# Side-chain replacements in a nanobody against an Arm DNA-binding domain

The surface covered by this nanobody combines helices rich in hydrophobic residues with a neighbouring region of strands and lysine-bearing loops. It belongs to an Arm DNA-binding domain-containing protein from Bacteroidales. All structures and effects described here come from computation, and none is an experimental measurement.

Target sequence: MKSTFRILFYVKRDKQKSDGTLPIMCRITIDGQPSRFNTKMSINPKIWDAKTAVAIGKSNEAIEVNALLNEIKTSIHNVYHDLQTKENNVNAERVKNIFLGIDGKNGKIDPLKTEESAPLKLCVQNSQKLSSVSGS

Starting nanobody: QVQLVESGGGLVQPGGSLRLSCAASGFIFRNAVMSWVRQAPGEGFEWVSSIFGSGLKLDGDSAKGRFTTSRDDAKNTLYLQMSNLQPEDTGVYYCATDDNYDDDDDDESWGQGTQVTVSS

Predicted complex (target, then binder):
């Protein structure tokens, strides 16, 4: 209850891709200290609502992106809560690195020996090497 | 420097199975998001699945229930186990990697792809 923990998704408007979409970033803030990473997802700027940090509307793009962002959020929450049971001073960079699978530089813990999955999507509907979205 | 070599494609009958592999070198594999992307003839690219170094997996609609993505960080290899293949799964399957999580431009690298053909 005394530690603060927040997750915020936002877009980088200065990094618009060739298909017109914007990359989605994640900011993890623990006790006022942030750590950020590129989710490797992107979104049509017309459907992104910065105030609520979600895609709006009923399009397949909006529904899928919101589901994947929720999966990311859940996974980060699980990392944070797991670390809290093991350590007293969990910081945002440590949570980020464990979530991403990046080795701990100072040897405090291994990135969890996570042989189990937790999900994240690269957004490829906007690949512009060849034009199109494929139907399934 | 970055090298991704896909293998395991081929001709299979509908309902069949294939296992694709992607051998990776030239970067720290466990730090990268690894992805499968496919392209049907005359179509654009379709994201199939991604997996983070933590083991975090995301599946696209086309993969759910039929495809399983995995990685072996000791062997620097990404896998896609495909089952119940259908003609619409025909295409070139590419392995892709990205280890740049900063807010700079994306720096994706792609392999040359492996052909999967599902035909009776």
């Amino acid at each position: 209850m005394k530690s603060t923990f927040r997750i915020l998704f936002y877009v980088k408007r200065d990094k618009q891709k060739s298909d017109g979409t914007l990359p989605i970033m994640c900011r993890i803030t623990i006790d006022g200290q942030p750590s950020r990473f590129n989710t490797k997802m992107s979104i049509n700027p017309k459907i992104w609502d910065a105030k609520t940090a979600v895609a709006i509307g009923k399009s397949n793009e909006a529904i899928e992106v919101n589901a994947l962002l929720n999966e990311i959020k859940t996974s980060i929450h699980n990392v944070y809560h797991d670390l809290q049971t093991k350590e007293n001073n969990v910081n945002a960079e440590r949570v980020k690195n464990i979530f991403l699978g990046i080795d701990g530089k100072n040897g405090k813990i291994d990135p969890l020996k996570t042989e189990e999955s937790a999900p994240l999507k690269l957004c490829v509907q906007n690949s512009q090497k060849l034009s199109s979205v494929s139907g399934s | 420097q970055v090298q991704l070599v896909e293998s395991g494609g081929g001709l299979v009958q509908p309902g069949g199975s294939l296992r694709l592999s992607c051998a990776a070198s030239g970067f720290i594999f466990r730090n990268a998001v690894m992805s499968w992307v496919r392209q049907a003839p005359g179509e654009g690219f379709e994201w199939v699945s991604s997996i983070f170094g933590s083991g975090l997996k995301l599946d696209g609609d086309s993969a759910k229930g039929r495809f399983t993505t995995s990685r072996d960080d000791a062997k620097n290899t990404l896998y896609l186990q495909m089952s119940n293949l259908q003609p619409e799964d025909t295409g070139v399957y590419y392995c892709a990697t990205d280890d740049n999580y900063d807010d700079d431009d994306d720096d994706e690298s792609w392999g040359q792809g492996t052909q999967v053909t599902v035909s009776s």

Numbering runs sequentially along each chain, without an antibody numbering scheme. Initially, the nanobody's CDR2 loop lies against target L68, E71, F99 and L100, while its acidic CDR3 loop faces target K12, K17 and K40. Every replacement is made in the nanobody, and each design is compared with the current lead, at first the starting sequence.

## N31→L, S50→F, S54→Q and L58→F

Together, these replacements in CDR1 (31) and CDR2 (50, 54, 58) are expected to reduce affinity sharply. In the current lead, N31 rests against target I102, S50 grazes target L120 and L122, S54 hydrogen-bonds to the backbone of target F99, and L58 meets target L68, E71 and L120. The variant cannot be placed reliably. Three larger CDR2 side chains may crowd the interface, but no single replacement can be blamed.

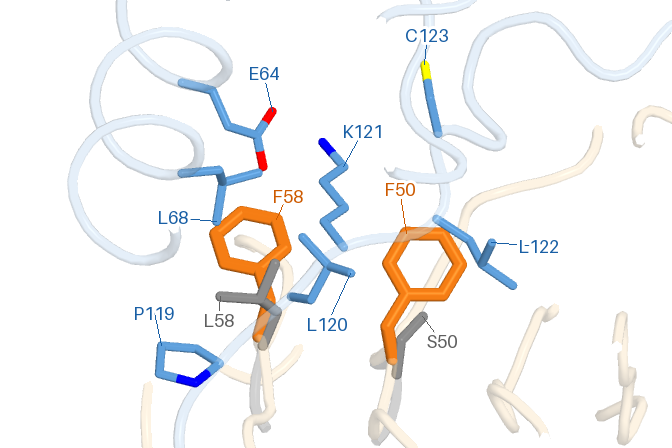
L58→F and S50→F are laid onto the earlier pose near target L68, L120 and L122, with old side chains gray, new ones orange and target residues blue. In every panel, a dashed line is a polar contact in that particular model; some don't hold up in repeat predictions, and the text doesn't count them.

## D98→S and E108→W

A large gain in affinity is expected from this CDR3 pair. Position 98 exchanges its salt bridge to target K40 for a hydrogen bond. E108 only brushes target L122, whereas W108 lies against both L122 and K40, and its broad indole ring plausibly suits the leucine and the lysine's hydrocarbon stem. As the nanobody resettles, L58 reaches target I72 and S54 adds a main-chain hydrogen bond to target F99. This comparison cannot divide the credit, and both replacements enter the current lead.

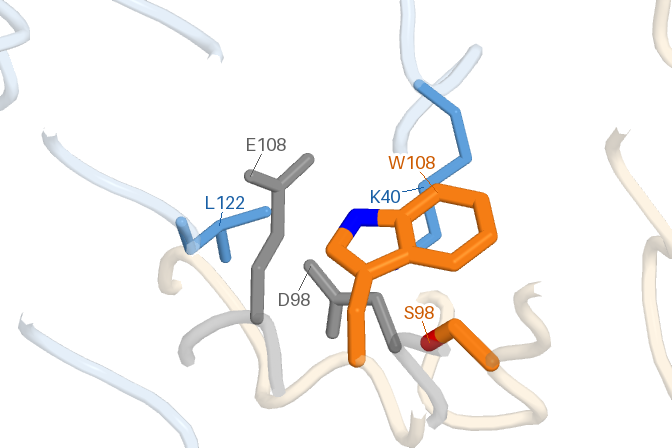
E108→W and D98→S are shown with target K40 and L122.

## S98→G

Glycine at this CDR3 position is expected to reduce affinity greatly. The serine's hydrogen bond to target K40 disappears, as do the main-chain bond from S54 to target F99 and the contact of framework F45 with target V124. Glycine removes a polar group and adds backbone flexibility, either of which could unsettle the loop.

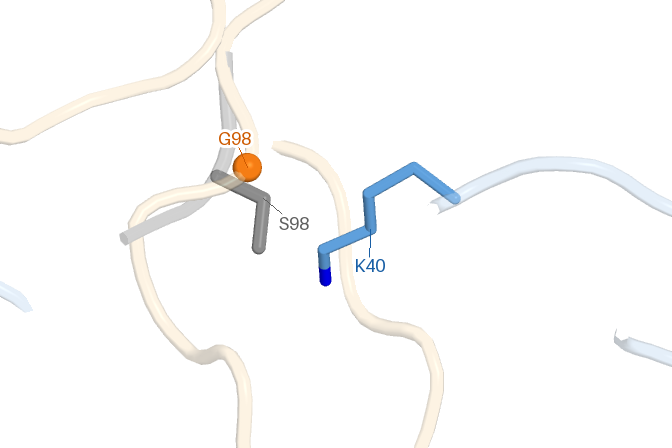
S98→G is shown near target K40, with the old binder laid onto the new pose.

## S54→R

This CDR2 replacement is expected to reduce affinity. Serine hydrogen-bonds to the backbone of target F99, while arginine rests against target I98 and F99 without those bonds. The extra nonpolar contact apparently fails to compensate for losing a short, well-placed polar group.

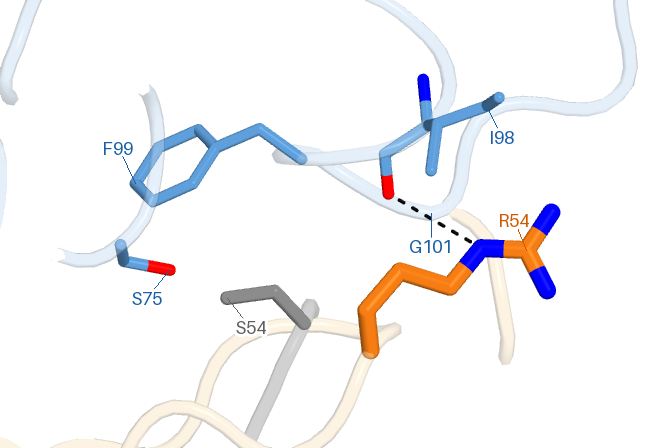
S54→R is shown beside target S75, I98 and F99.

## Y101→D and D107→T

With these two CDR3 replacements, expected affinity falls steeply. Y101 lies against target K40, L100 and I102 and forms a main-chain hydrogen bond with target N38. D101 keeps none of this, and N100 also loses its bond to target K40. Position 107 is peripheral before and after, so removal of the ring is the likelier cause, though it is not isolated here.

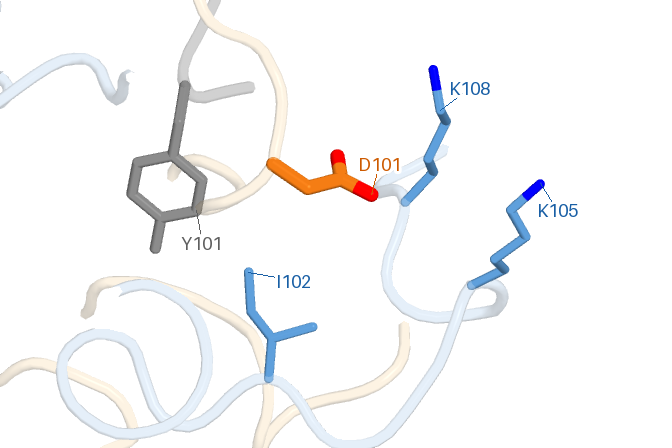
Y101→D is shown near target I102, K105 and K108, with the old binder laid onto the new pose.

## Y101→I

Isoleucine at the same site is expected to reduce affinity severely. No dependable arrangement of the complex emerges, so its contacts are unknown. Hydrophobicity alone seems insufficient: a short, β-branched side chain probably cannot span target K40, L100 and I102 as the flat ring does.

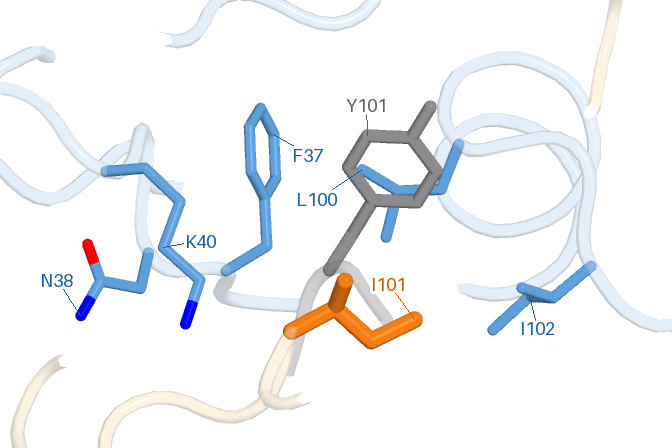
Y101→I is shown with target N38, K40, L100 and I102.

## F52→Y

Adding a hydroxyl to this CDR2 ring is expected to leave affinity essentially unchanged. The ring stays against target F99 and L100 and gains a hydrogen bond to the backbone of target T39, while L56 loses contact with target E71. A new hydrogen bond may only repay the cost of taking its partners out of water. The current lead keeps F52.

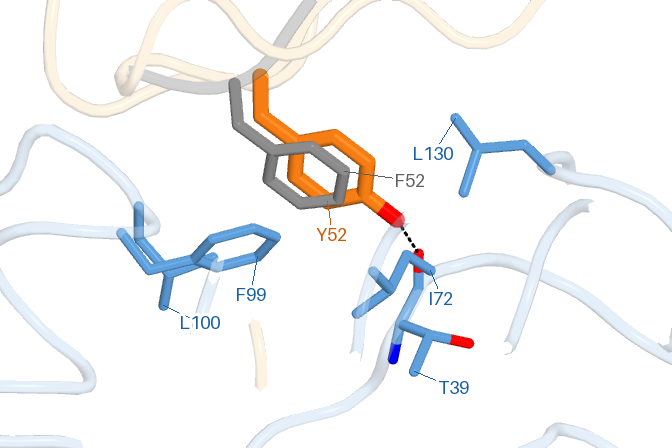
F52→Y is shown beside target T39, F99 and L100.

## G26→S

Little change in affinity is expected from this CDR1 replacement. Glycine skims target T114 and serine skims target I109, so the position probably contributes little either way. The binder's F45 and L56 lose contacts with target V124 and E71, respectively, without evident cost. The serine is not kept.

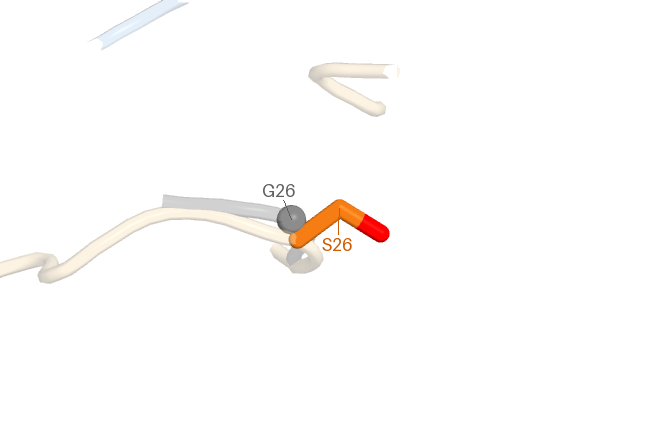
G26→S is shown with the old binder laid onto the new pose and no target residue close enough to draw.

## L56→K and D99→R

Replacing L56 in CDR2 and D99 in CDR3 is expected to reduce affinity substantially. L56 covers target E71, I72, S75 and F99. Lysine forms a salt bridge with E71 but gives up I72 and S75, perhaps a poor trade on a partly hydrophobic helix face. D99 has no stable target partner, and R99 only approaches target K113, though reversing a charge within the loop could also matter.

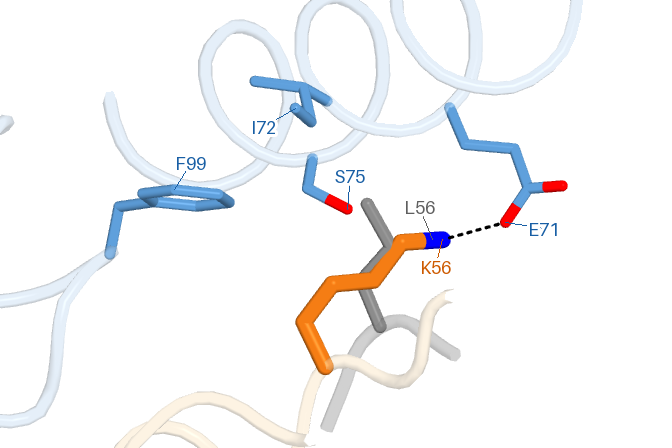
L56→K is shown against target E71, I72, S75 and F99.

## S98→E

Glutamate at this CDR3 position is expected to bring a large loss of affinity. It touches target K40 but forms neither the serine's hydrogen bond nor a salt bridge, and Y101 loses its own contact with that lysine. Despite its complementary charge, the side chain may be too long for the space.

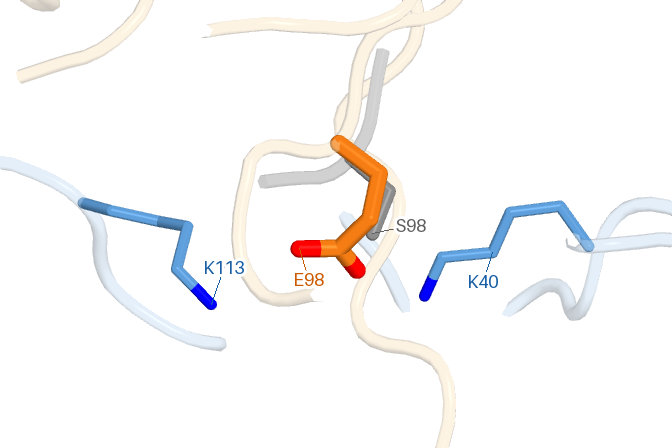
S98→E is shown near target K40 and K113.

## S54→W and L56→Y

These two CDR2 replacements are expected to reduce affinity drastically. S54 and L56 both adjoin target F99 in the current lead, and the variant yields no trustworthy model of the complex. Tryptophan removes the serine hydroxyl, and two large rings may compete for room, but their separate effects are unknown.

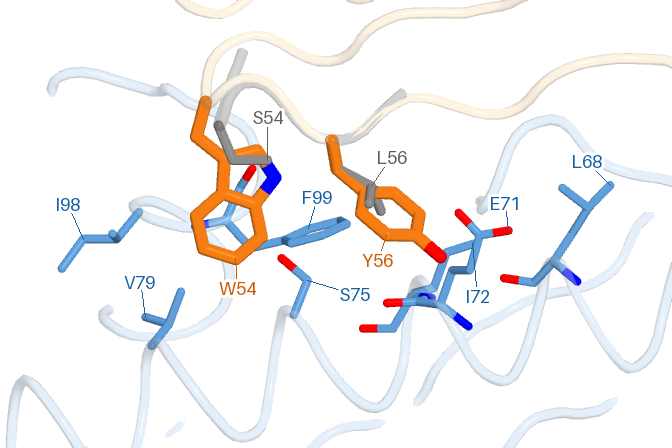
S54→W and L56→Y are laid onto the earlier pose near target E71, I72, S75 and F99.

## L56→F

Phenylalanine at this CDR2 position is expected to enhance affinity. It meets the same target residues as leucine, E71, I72, S75 and F99, and its larger nonpolar face probably covers them more fully. With the accompanying shift, I28 reaches target I109, while F52 loses contact with target F99. The main-chain bond between S54 and target F99 also goes, so that bond appears dispensable. F56 joins the current lead.

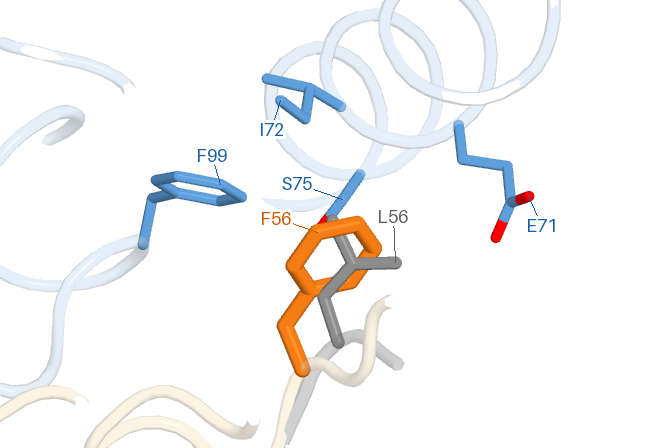
L56→F is shown against target E71, I72, S75 and F99.

## F56→P and D103→N

Expected affinity drops sharply with this pair, in CDR2 and CDR3 respectively. Proline loses target I72 and constrains the loop backbone. D103 lies against target K12 and M25 and forms a salt bridge with K12, whereas neutral N103 makes a backbone hydrogen bond with target N38 instead. Either loss could account for the result.

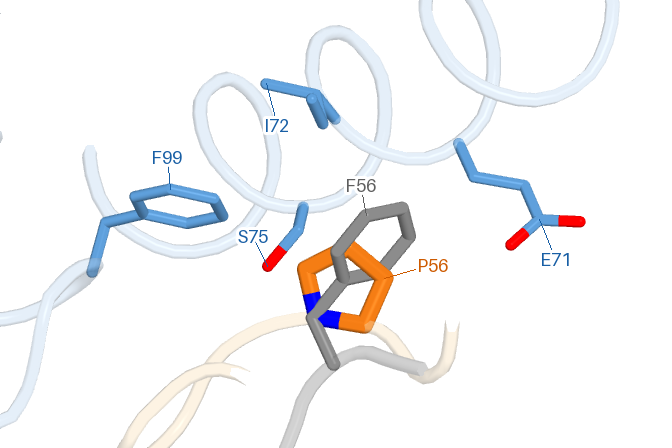
F56→P is shown near target E71, I72, S75 and F99, with the old binder laid onto the new pose.

## Y101→F

Removing this CDR3 hydroxyl is expected to have no appreciable effect on affinity. Phenylalanine preserves the contacts with target K40, L100 and I102 and the main-chain bond to target N38. Set beside the isoleucine result, this suggests that the ring is what matters. The current lead retains tyrosine.

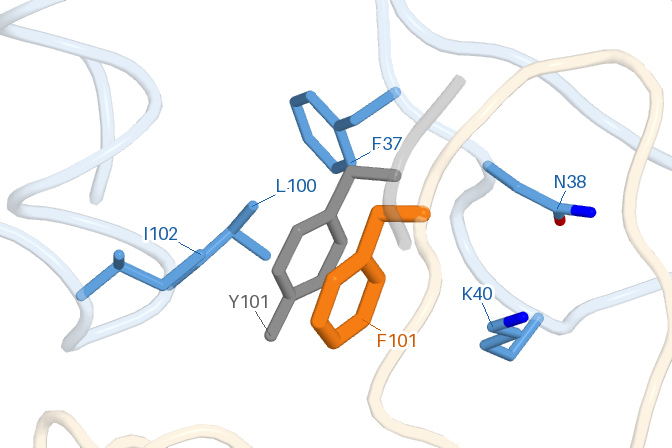
Y101→F is shown with target N38, K40, L100 and I102.

## N100→D and Y101→D

Two adjacent aspartates in CDR3 are expected to reduce affinity greatly. The backbone hydrogen bonds to target K40 and N38 survive, and D101 gains a salt bridge with target K96. However, the ring's contacts with target K40, L100 and I102 vanish. That loss is a likely cause, although more negative charge in an already acidic loop may contribute.

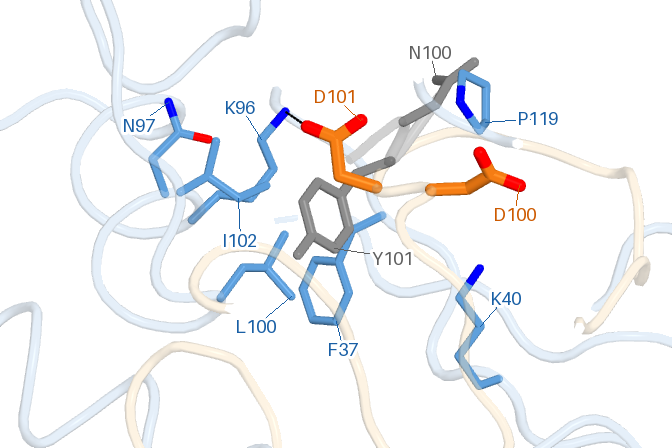
Y101→D and N100→D are shown near target K40, K96, L100 and I102.

## S54→N and D104→N

A large reduction in affinity is expected when asparagine occupies both sites. In CDR2, N54 still hydrogen-bonds to the backbone of target F99 but loses the serine's main-chain bond to target L100. In CDR3, N104 forfeits a salt bridge with target K15 and finds no lasting partner. These chemically modest replacements each remove a polar interaction, and their costs cannot be separated.

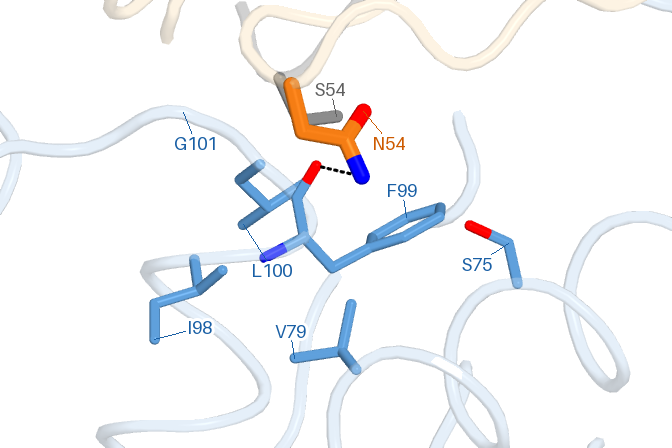
S54→N is shown beside target F99, L100 and G101.

## R30→N, G53→A, Y101→F and D107→N

This combination, spread over all three CDRs, is expected to enhance affinity. In CDR2, A53 keeps the main-chain bond to target L100 and adds contact with target G101, plausibly by filling a small gap with its methyl group. F101 holds target N38, K40 and L100, though no longer I102. Position 30 in CDR1 and position 107 in CDR3 remain peripheral. Since Y101→F alone is neutral, alanine is an attractive explanation, but no design isolates it. All four replacements pass into the current lead.

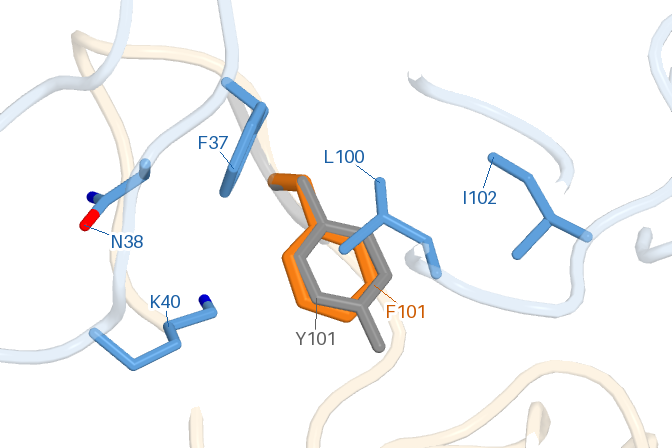
Y101→F is shown among target F37, N38, K40, L100 and I102.

## S98→D

Restoring the original CDR3 aspartate is expected to leave affinity about the same, and serine stays. A salt bridge with target K40 takes the place of the hydrogen bond, while D105 and D106 gain hydrogen bonds to target K40 and N38, respectively. Either short polar residue therefore seems adequate. This also suggests that E108→W supplies most of the predicted gain from its pairing with D98→S, although the surrounding sequence now differs.

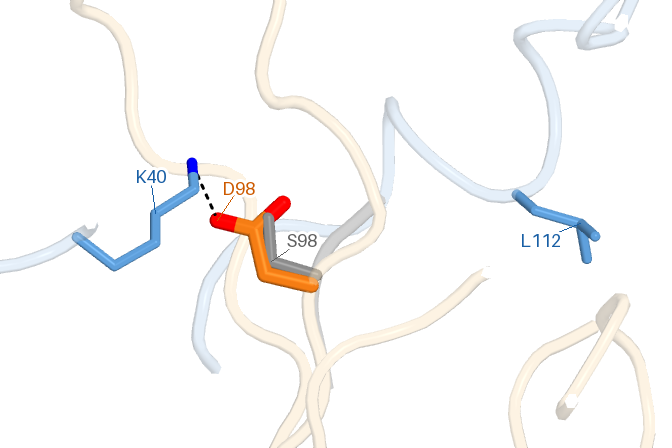
S98→D is shown near target K40 and L112.

## What this target wants from a binder

The best design carries R30→N, G53→A, L56→F, D98→S, Y101→F, D107→N and E108→W. Its interface is modelled with confidence, and its expected affinity is far above that of the starting nanobody.

Final nanobody: QVQLVESGGGLVQPGGSLRLSCAASGFIFNNAVMSWVRQAPGEGFEWVSSIFASGFKLDGDSAKGRFTTSRDDAKNTLYLQMSNLQPEDTGVYYCATSDNFDDDDDNWSWGQGTQVTVSS

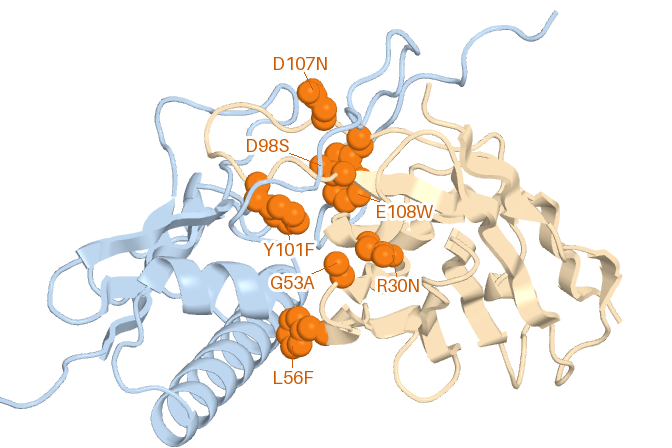
The whole final complex is shown with the target pale blue, the binder pale orange and side chains that differ from the start as orange spheres.

In CDR2, the predictions favor nonpolar coverage of the target's helices, with phenylalanine at 56 over target E71, I72, S75 and F99, L58 beside target L68, and phenylalanine or tyrosine at 52 against target L100. Between them, small residues appear to suit the target backbone around F99 to G101: alanine or glycine at 53 and serine at 54.

In CDR3, the predictions favor an aromatic ring at 101 against target K40 and L100, tryptophan at 108 across target K40 and L122, and serine or aspartate at 98 to engage that same lysine. The backbone at 100 and 101 hydrogen-bonds to target K40 and N38, and D103 and D106 pair with target K12 and K17.

The models disfavor glycine or glutamate at 98, isoleucine at 101 and arginine at 54. Less certainly, because the evidence comes from combined replacements, they argue against crowding CDR2 with several larger residues, neutralizing D103 or D104, and trading hydrophobic contact at 56 or 101 for a salt bridge.